# Reshaping a minibinder against propanediol dehydratase

The target, from a propanediol dehydratase of Lactobacillales: MSMVAKPVIVVATDSKGQVLNQILFGIEEEQVAFKVEPTVRENTIASAYQAAISSHFGVGIAFDEKHAILHFKGFPENEPLFIVSVDDNESLMNLGINAARLVKGIPFKNLKKGGDL

The starting binder, 82 residues long: MTAEEILEEIKEEFTEIVERLLERFRAEGPDEEIVELFRLNFRVQAYPYGDRLKGYDFTEEYVKEFEKFFEEQKEEFEKGLQ

Computed backbone of the complex, before any changes:
């Protein structure tokens, strides 16, 4: 079997819980490959940005106990694409969907910002 | 491919992206959140073309031509969101 390194979305986390699972479910629903890697930064925005830089797709996700962040290598580090509350399971799934849509070049689903309304 | 041919290919590809974004936007409607979402889509999808420009040895005149083209496409896109 000929193995070529596949491009992946990078999800940076040390956690193995419901937040991660919801995000990954969204990515898998859109059928894009991902890799989960340990976080190397304390700041969640910086972690998402570093994940984006390490991804061949340029797409990175990180989260902490309050927020999940989708980032893109083409944006400044302090301007992530989306920030959602980890308490909103629908937003977590849609964050993963939008990470995959970014890879596919198709329009994003609408998301709530930061858990506010 | 020559620089001229590459620039024309970039223009054609980007024009098609703007047209497809506007078609999708019209199907979604003009809600304020949807407008902002499509501005984000435009910014994301425009990114590789700026990167491609850096990857070629374009003359100053071709760079200015692309910048004018990009401004025209951005203006057309913004008009289509209204």
């Amino acid at each position: 079997m000929s193995m070529v390194a596949k491009p992946v979305i990078v999800v940076a986390t040390d956690s193995k819980g419901q937040v991660l699972n919801q995000i990954l479910f969204g990515i898998e629903e859109e059928q894009v490959a991902f890799k989960v890697e340990p976080t190397v930064r304390e700041n969640t925005i910086a972690s998402a940005y570093q994940a984006a830089i390490s991804s061949h797709f340029g797409v990175g996700i990180a989260f902490d106990e309050k927020h999940a962040i989708l980032h893109f290598k083409g944006f400044p580090e302090n301007e992530p694409l989306f920030i959602v509350s980890v308490d909103d399971n629908e937003s977590l799934m849609n964050l993963g969907i939008n990470a995959a849509r970014l890879v596919k070049g198709i329009p994003f689903k609408n998301l709530k910002k930061g858990g506010d309304l | 491919m020559t620089a001229e041919e590459i620039l024309e290919e970039i223009k054609e590809e980007f024009t098609e992206i703007v047209e497809r974004l506007l078609e999708r936007f019209r199907a979604e409607g003009p809600d304020e959140e949807i407008v902002e979402l499509f501005r984000l889509n435009f910014r994301v999808q425009a990114y590789p073309y700026g990167d491609r420009l850096k990857g070629y040895d374009f003359t100053e005149e071709y760079v200015k031509e692309f910048e004018k083209f990009f401004e025209e496409q951005k203006e057309e896109f913004e008009k289509g969101l209204q």

The site combines a hydrophobic patch, made of the target's F72, F75, L81, F82, L102 and F108, with an exposed loop backbone around G105 and P107. The binder lays its second helix across both, while R24 reaches P107 from the first helix.

Every structure and every shift in binding here comes from computation, not measurement. We build each variant on the best design so far, the incumbent, and compare the two.

## E to N at position 33, L to F at 40, Y to L at 47

We begin on the second helix. The binder's E33 grazes the target's N110, L40 nestles among F75, L81, F82 and F108, and Y47 lies against F72 and G74.

This variant is predicted to bind far worse, and the model cannot place it reliably. Phenylalanine may crowd the patch, or leucine may cover less than tyrosine did, but we cannot separate these effects.

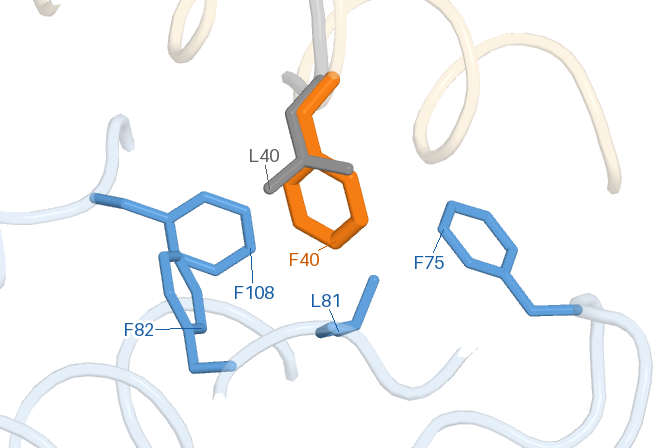
L to F at position 40, overlaid on the incumbent's pose near F75, L81, F82 and F108, with the old side chain gray, the new one orange and target residues blue. In every panel, a dashed line is a polar contact in that particular model; a bond that most other predictions lack is treated as absent in the text.

## L to M at position 40

Now only L40 changes, amid the same hydrophobic neighbors.

Methionine comes out behind in the prediction. It still meets F75, L81, F82 and F108, so the contacts alone offer no explanation. Perhaps its flexible chain fits less snugly than branched leucine.

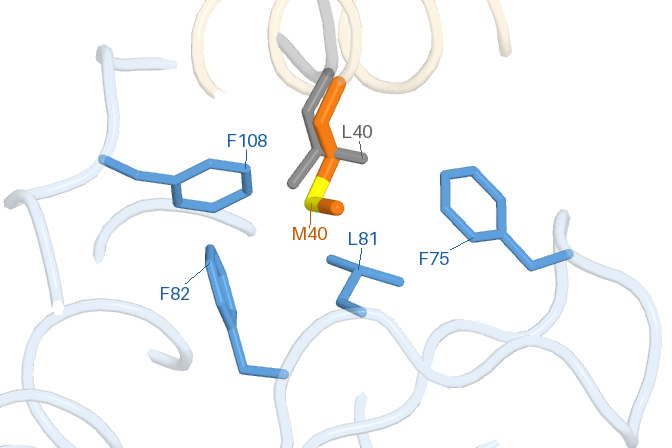
L to M at position 40, with the target's F75, L81, F82 and F108.

## L to Y at position 37, F to L at 38, Q to E at 45

The binder's L37 rests on the target's F82, F108 and N110. F38 touches P107, and Q45 hydrogen-bonds to the backbone of G105.

The variant ranks far lower, with no dependable placement. Tyrosine adds bulk, leucine removes a ring from beside the proline, and charged glutamate cannot donate a hydrogen bond as glutamine does. Any of these could matter.

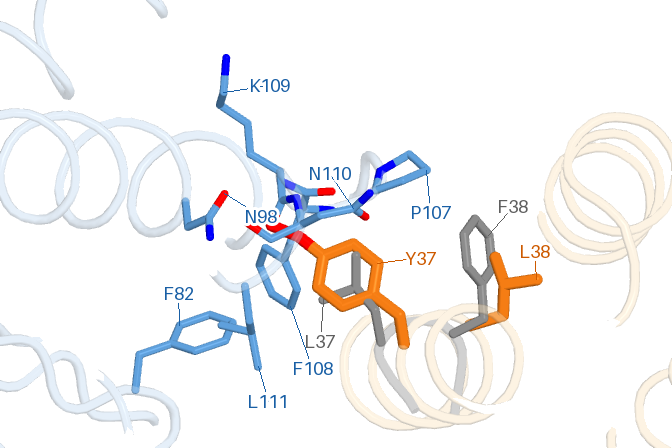
L to Y at position 37 and F to L at 38, near the target's F82, P107, F108 and N110.

## E to Q at position 36, R to K at 43, Y to F at 47

These mutations are chemically conservative. The binder's E36 has no lasting target contact, R43 leans on F75 and forms a salt bridge with E79, and Y47 covers F72 and G74.

Together they are predicted to impair binding. Q36 stays off the target and F47 keeps tyrosine's partners, while K43 holds F75 but loses E79. The missing salt bridge is a plausible cause, though not an isolated one.

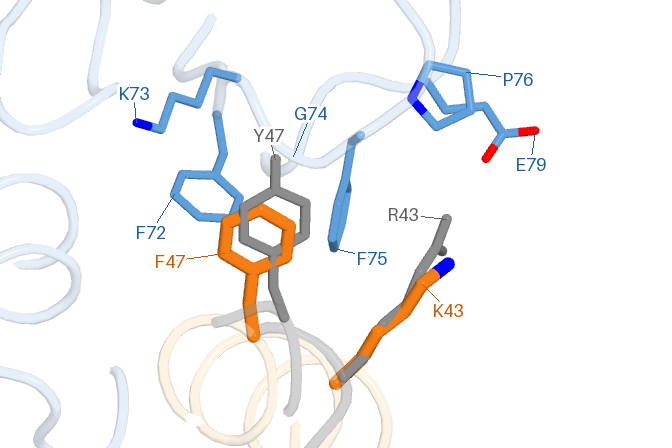
Y to F at position 47 and R to K at 43, with the target's F72, G74, F75 and E79.

## I to T at position 17

We move to the first helix, where I17 makes no persistent contact with the target.

Threonine ranks higher, and this variant becomes the incumbent. T17 makes no persistent contact either. Elsewhere, the binder's E33 picks up the target's K112, and L40 lets go of L81. The smaller side chain may let the helices settle differently, but the contacts give no clear reason for the gain.

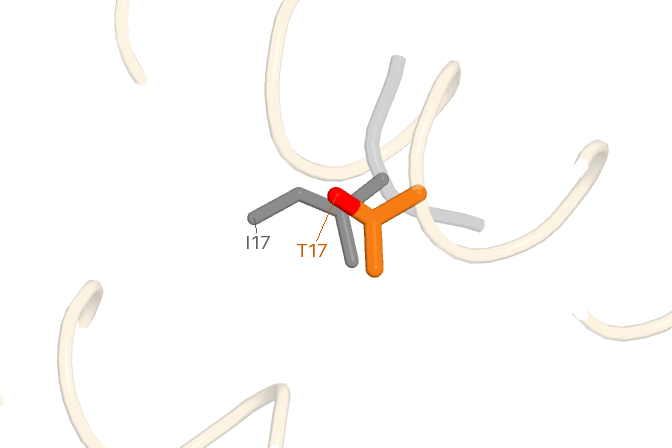
I to T at position 17, with no target residue near enough to draw.

## N to Q at position 41

The binder's N41 sits against the target's P107 and hydrogen-bonds to the backbone of F108. Glutamine offers the same amide on a longer chain.

By the model, this variant is less likely to bind. Yet Q41 keeps those contacts, adds a hydrogen bond to the I106 backbone and touches F108's side of the patch. The binder's R24 also leaves the like-charged target residue R101. These changes look favorable, so they do not account for the result.

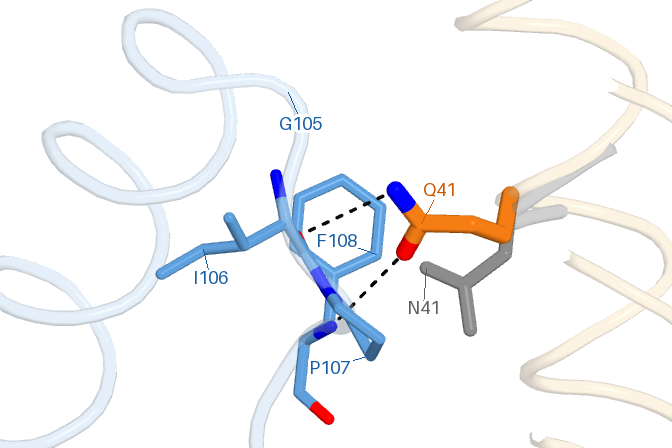
N to Q at position 41, beside the target's G105, I106, P107 and F108.

## I to H at position 10, N to Q at 41, P to L at 48

Here the mutation of N41, at the target's P107 and F108, accompanies changes to I10 and P48, neither of which consistently touches the target.

The combination is predicted to bind worse. H10 stays clear, Q41 engages P107 and F108, and L48 reaches F72. R24 again leaves R101, but Q45 loses its hydrogen bond to G105, which may offset the new packing.

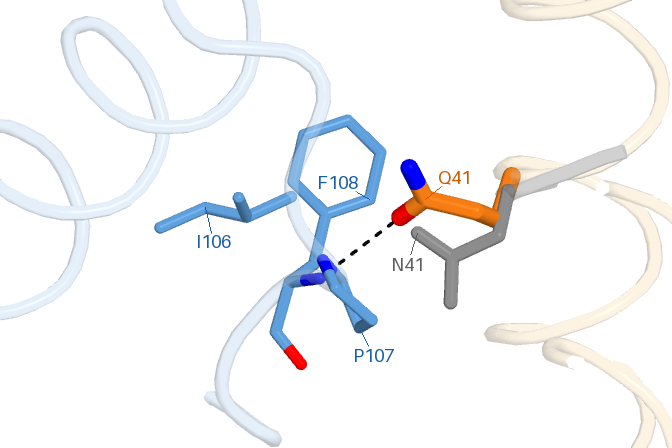
N to Q at position 41, with the target's I106, P107 and F108.

## N to W at position 41

A large aromatic ring now replaces the small amide that meets the target's P107 and the F108 backbone.

Tryptophan comes out far behind in the prediction, which settles on no trustworthy complex. This mutation stands alone, so the cost belongs to it. The ring probably cannot fit against the loop or reproduce the amide's hydrogen bonding.

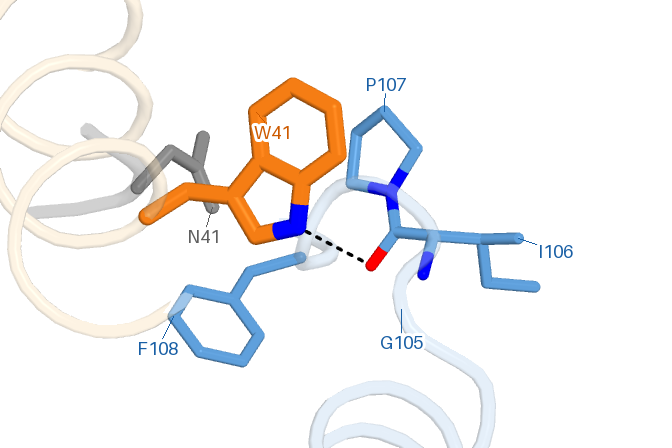
N to W at position 41, near the target's G105, I106, P107 and F108.

## P to L at position 48, Y to H at 49, R to L at 52

All these positions lie toward the end of the second helix, and none has a stable target contact in the incumbent.

The variant ranks lower. L48 reaches the target's F72, while H49 and L52 find no partner. The binder's V44 also gains F72 and L40 regains L81, but Q45 again loses G105. Leucine at 48 may shift the helix at that bond's expense, though it has not been tested alone.

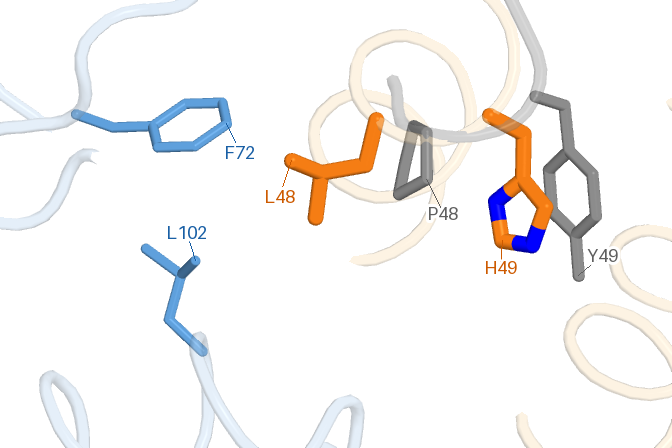
P to L at position 48 and Y to H at 49, with the target's F72 and L102.

## V to A at position 44

The binder's V44 sits in the middle of the patch, touching F75, L81, L102 and F108.

Trimming it is predicted to impair binding. A44 keeps F75 and F108 but no longer reaches L81 or L102, probably leaving a gap that nothing in this design fills.

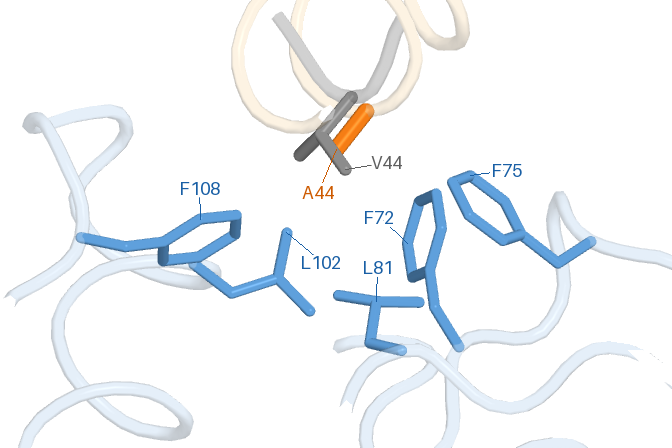
V to A at position 44, among the target's F72, F75, L81, L102 and F108.

## N to M at position 41, R to K at 43, Y to R at 47

The binder's N41 holds the target loop at P107 and F108, R43 meets F75 and E79, and Y47 lies on F72 and G74.

The model finds this variant far less likely to bind and gives it no reliable position. Methionine lacks the amide, lysine shortens the reach toward E79, and arginine puts charge against an aromatic surface. The loss may be shared among them.

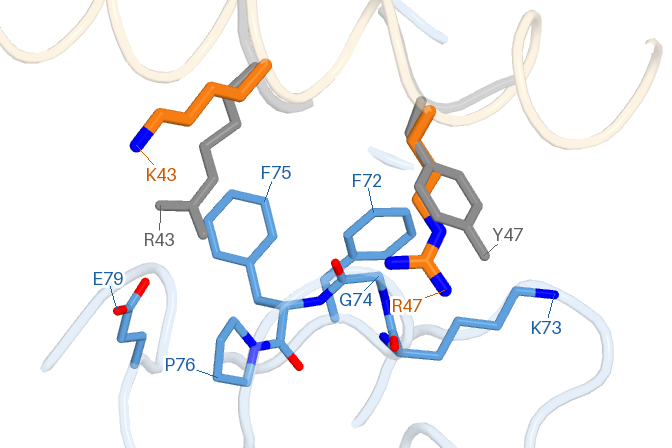
Y to R at position 47 and R to K at 43, overlaid on the incumbent's pose near the target's F72, G74, F75 and E79.

## N to Q at position 41, V to A at 44, P to L at 48

These positions run along one face of the second helix. N41 meets the target's P107 and F108, V44 touches F75, L81, L102 and F108, and P48 has no regular partner.

The combination comes out ahead in the prediction, and we carry all three mutations forward. Q41 hydrogen-bonds to the I106 and F108 backbones, A44 rests on F72 and F75, and L48 now reaches L102 as well as F72. Q45 trades the G105 backbone for that of L102, and L40 loses F108. On the first helix, T17 touches G105 and R20 hydrogen-bonds to its backbone.

Q41 and A44 each ranked lower alone, and L48 had appeared only in lower-ranked variants. A likely reading is that alanine lets the helix reseat while leucine takes over valine's contact with L102.

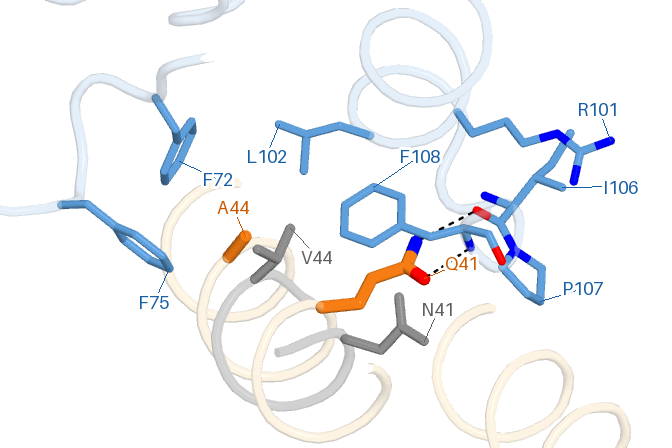
N to Q at position 41 and V to A at 44, with the target's F72, F75, L102, I106, P107 and F108.

## L to H at position 37, L to I at 40, D to Q at 51

In the new incumbent, L37 touches the target's F82, F108 and N110, L40 touches F75 and F82, and D51 forms a salt bridge with K73.

Predicted binding is far worse, and no convincing complex emerges. Histidine brings polarity to the hydrophobic patch, isoleucine branches closer to the backbone, and glutamine removes a charge. We cannot tell which matters most.

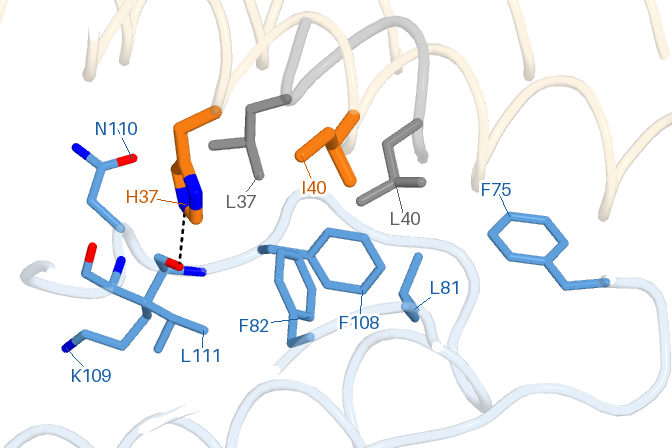
L to H at position 37 and L to I at 40, near the target's F75, L81, F82 and F108.

## V to I at position 63

V63 lies on the binder's third helix, without sustained target contact.

The variant ranks about level, so the incumbent keeps valine. I63 also stays off the target, and the extra carbon appears to be tolerated.

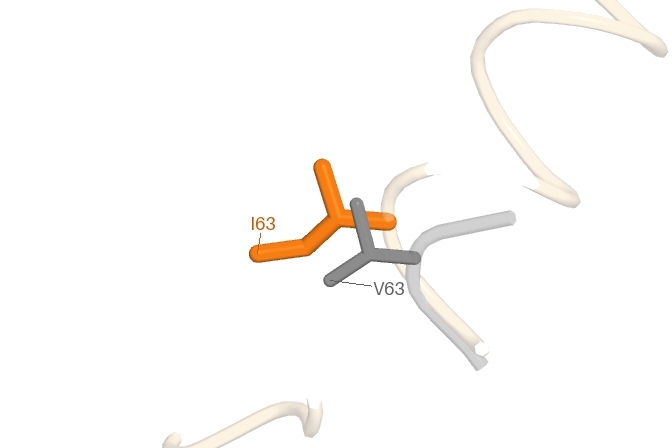
V to I at position 63, with no target residue close enough to show.

## R to K at position 43, A to N at 44, L to V at 48

The binder's R43 meets the target's F75 and E79, A44 sits against F72 and F75, and L48 covers F72 and L102.

These mutations are predicted to impair binding severely, leaving the placement uncertain. Asparagine may bury a polar group against aromatic rings, valine may fall short of L102, and lysine may miss E79.

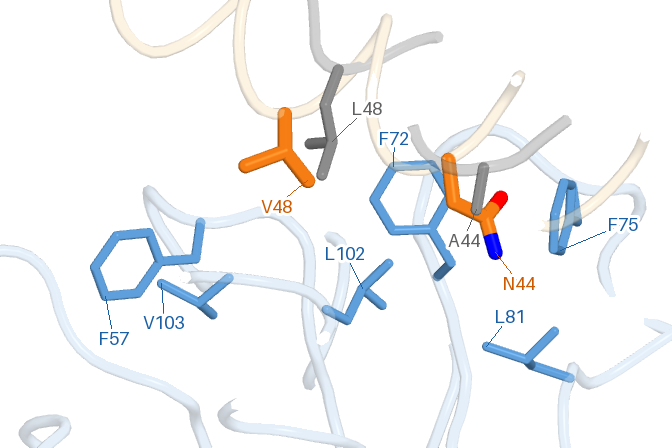
A to N at position 44 and L to V at 48, near the target's F72, F75 and L102.

## R to W at position 20, R to W at 43, Y to L at 47

The binder's R20 hydrogen-bonds to the target's G105 backbone and touches P107. R43 meets F75 and E79, while Y47 lies along F72, K73 and G74.

This variant ranks far lower and cannot be placed with confidence. Rigid tryptophans probably substitute poorly for arginine's flexible, polar reach, and leucine removes an aromatic face, but no single cause is established.

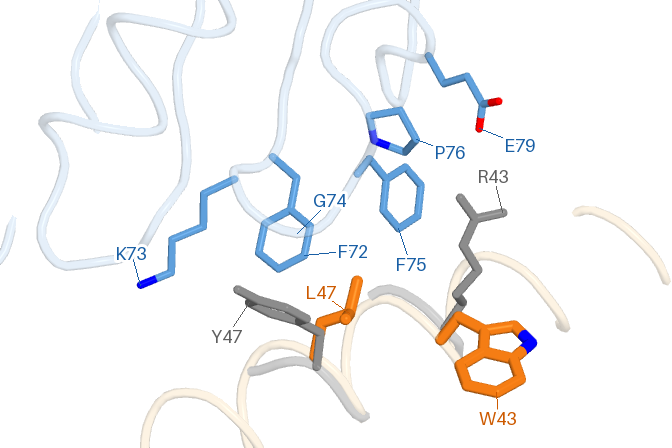
Y to L at position 47 and R to W at 43, overlaid on the incumbent's pose near the target's F72, K73, F75 and E79.

## D to S at position 51, R to L at 52, E to I at 76

The binder's D51 pairs with the target's K73. Neither R52 nor the third helix's E76 has a lasting target contact.

The variant is predicted to bind better and becomes the incumbent. S51 only brushes K73 and I76 stays off the target, but L52 now lies against F57. T17 gains a hydrogen bond to the G105 backbone, R20 touches I106, and L40 recovers L81.

The added hydrophobic contact may outweigh the lost salt bridge, although no mutation is isolated. L52 found no partner earlier, so its value may depend on the reseated helix.

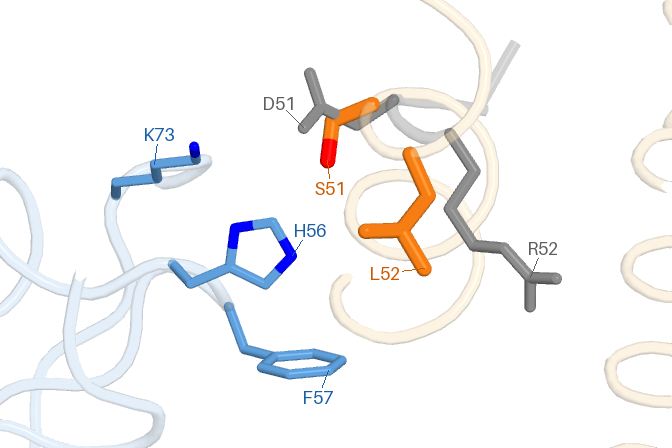
D to S at position 51 and R to L at 52, with the target's H56, F57 and K73.

## What the target asks of a binder

This last incumbent is the best design overall. It ranks far higher than the start, with a confidently predicted interface, and carries T17, Q41, A44, L48, S51, L52 and I76.

Its sequence: MTAEEILEEIKEEFTETVERLLERFRAEGPDEEIVELFRLQFRAQAYLYGSLLKGYDFTEEYVKEFEKFFEEQKEIFEKGLQ

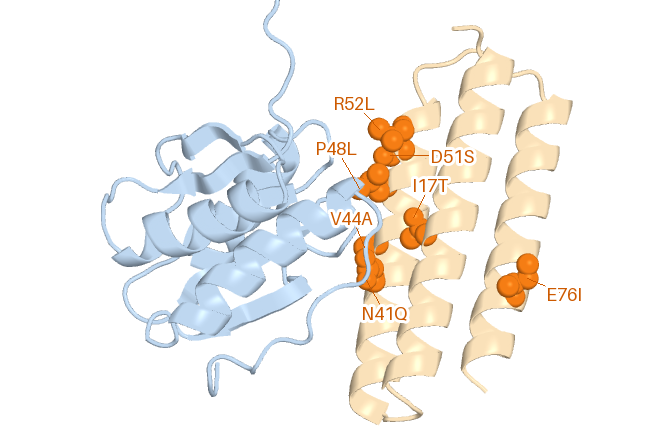
The final complex, with the target pale blue, the binder pale orange and side chains that differ from the start as orange spheres.

The predictions favor a hydrophobic stripe along the binder's second helix: leucines at 37 and 40 against the target's F82 region, tyrosine at 47 over F72 and G74, and leucines at 48 and 52 reaching L102 and F57. Small alanine at 44 is favored in the company of Q41 and L48, but not alone.

Against the target's backbone from L102 to F108, they favor hydrogen-bonding side chains: an amide at 41, Q45, T17, R20 and R24. The binder's L21 and F38 cover P107. Every replacement of R43 came in a lower-ranked combination, although the final model keeps only its contact with F75, without the E79 salt bridge.

The predictions argue against tryptophan at 41 and methionine at 40 and, less directly, against extra bulk at 37 or 40 and polar groups in the hydrophobic patch. Above all, they favor choosing positions 41, 44 and 48 together.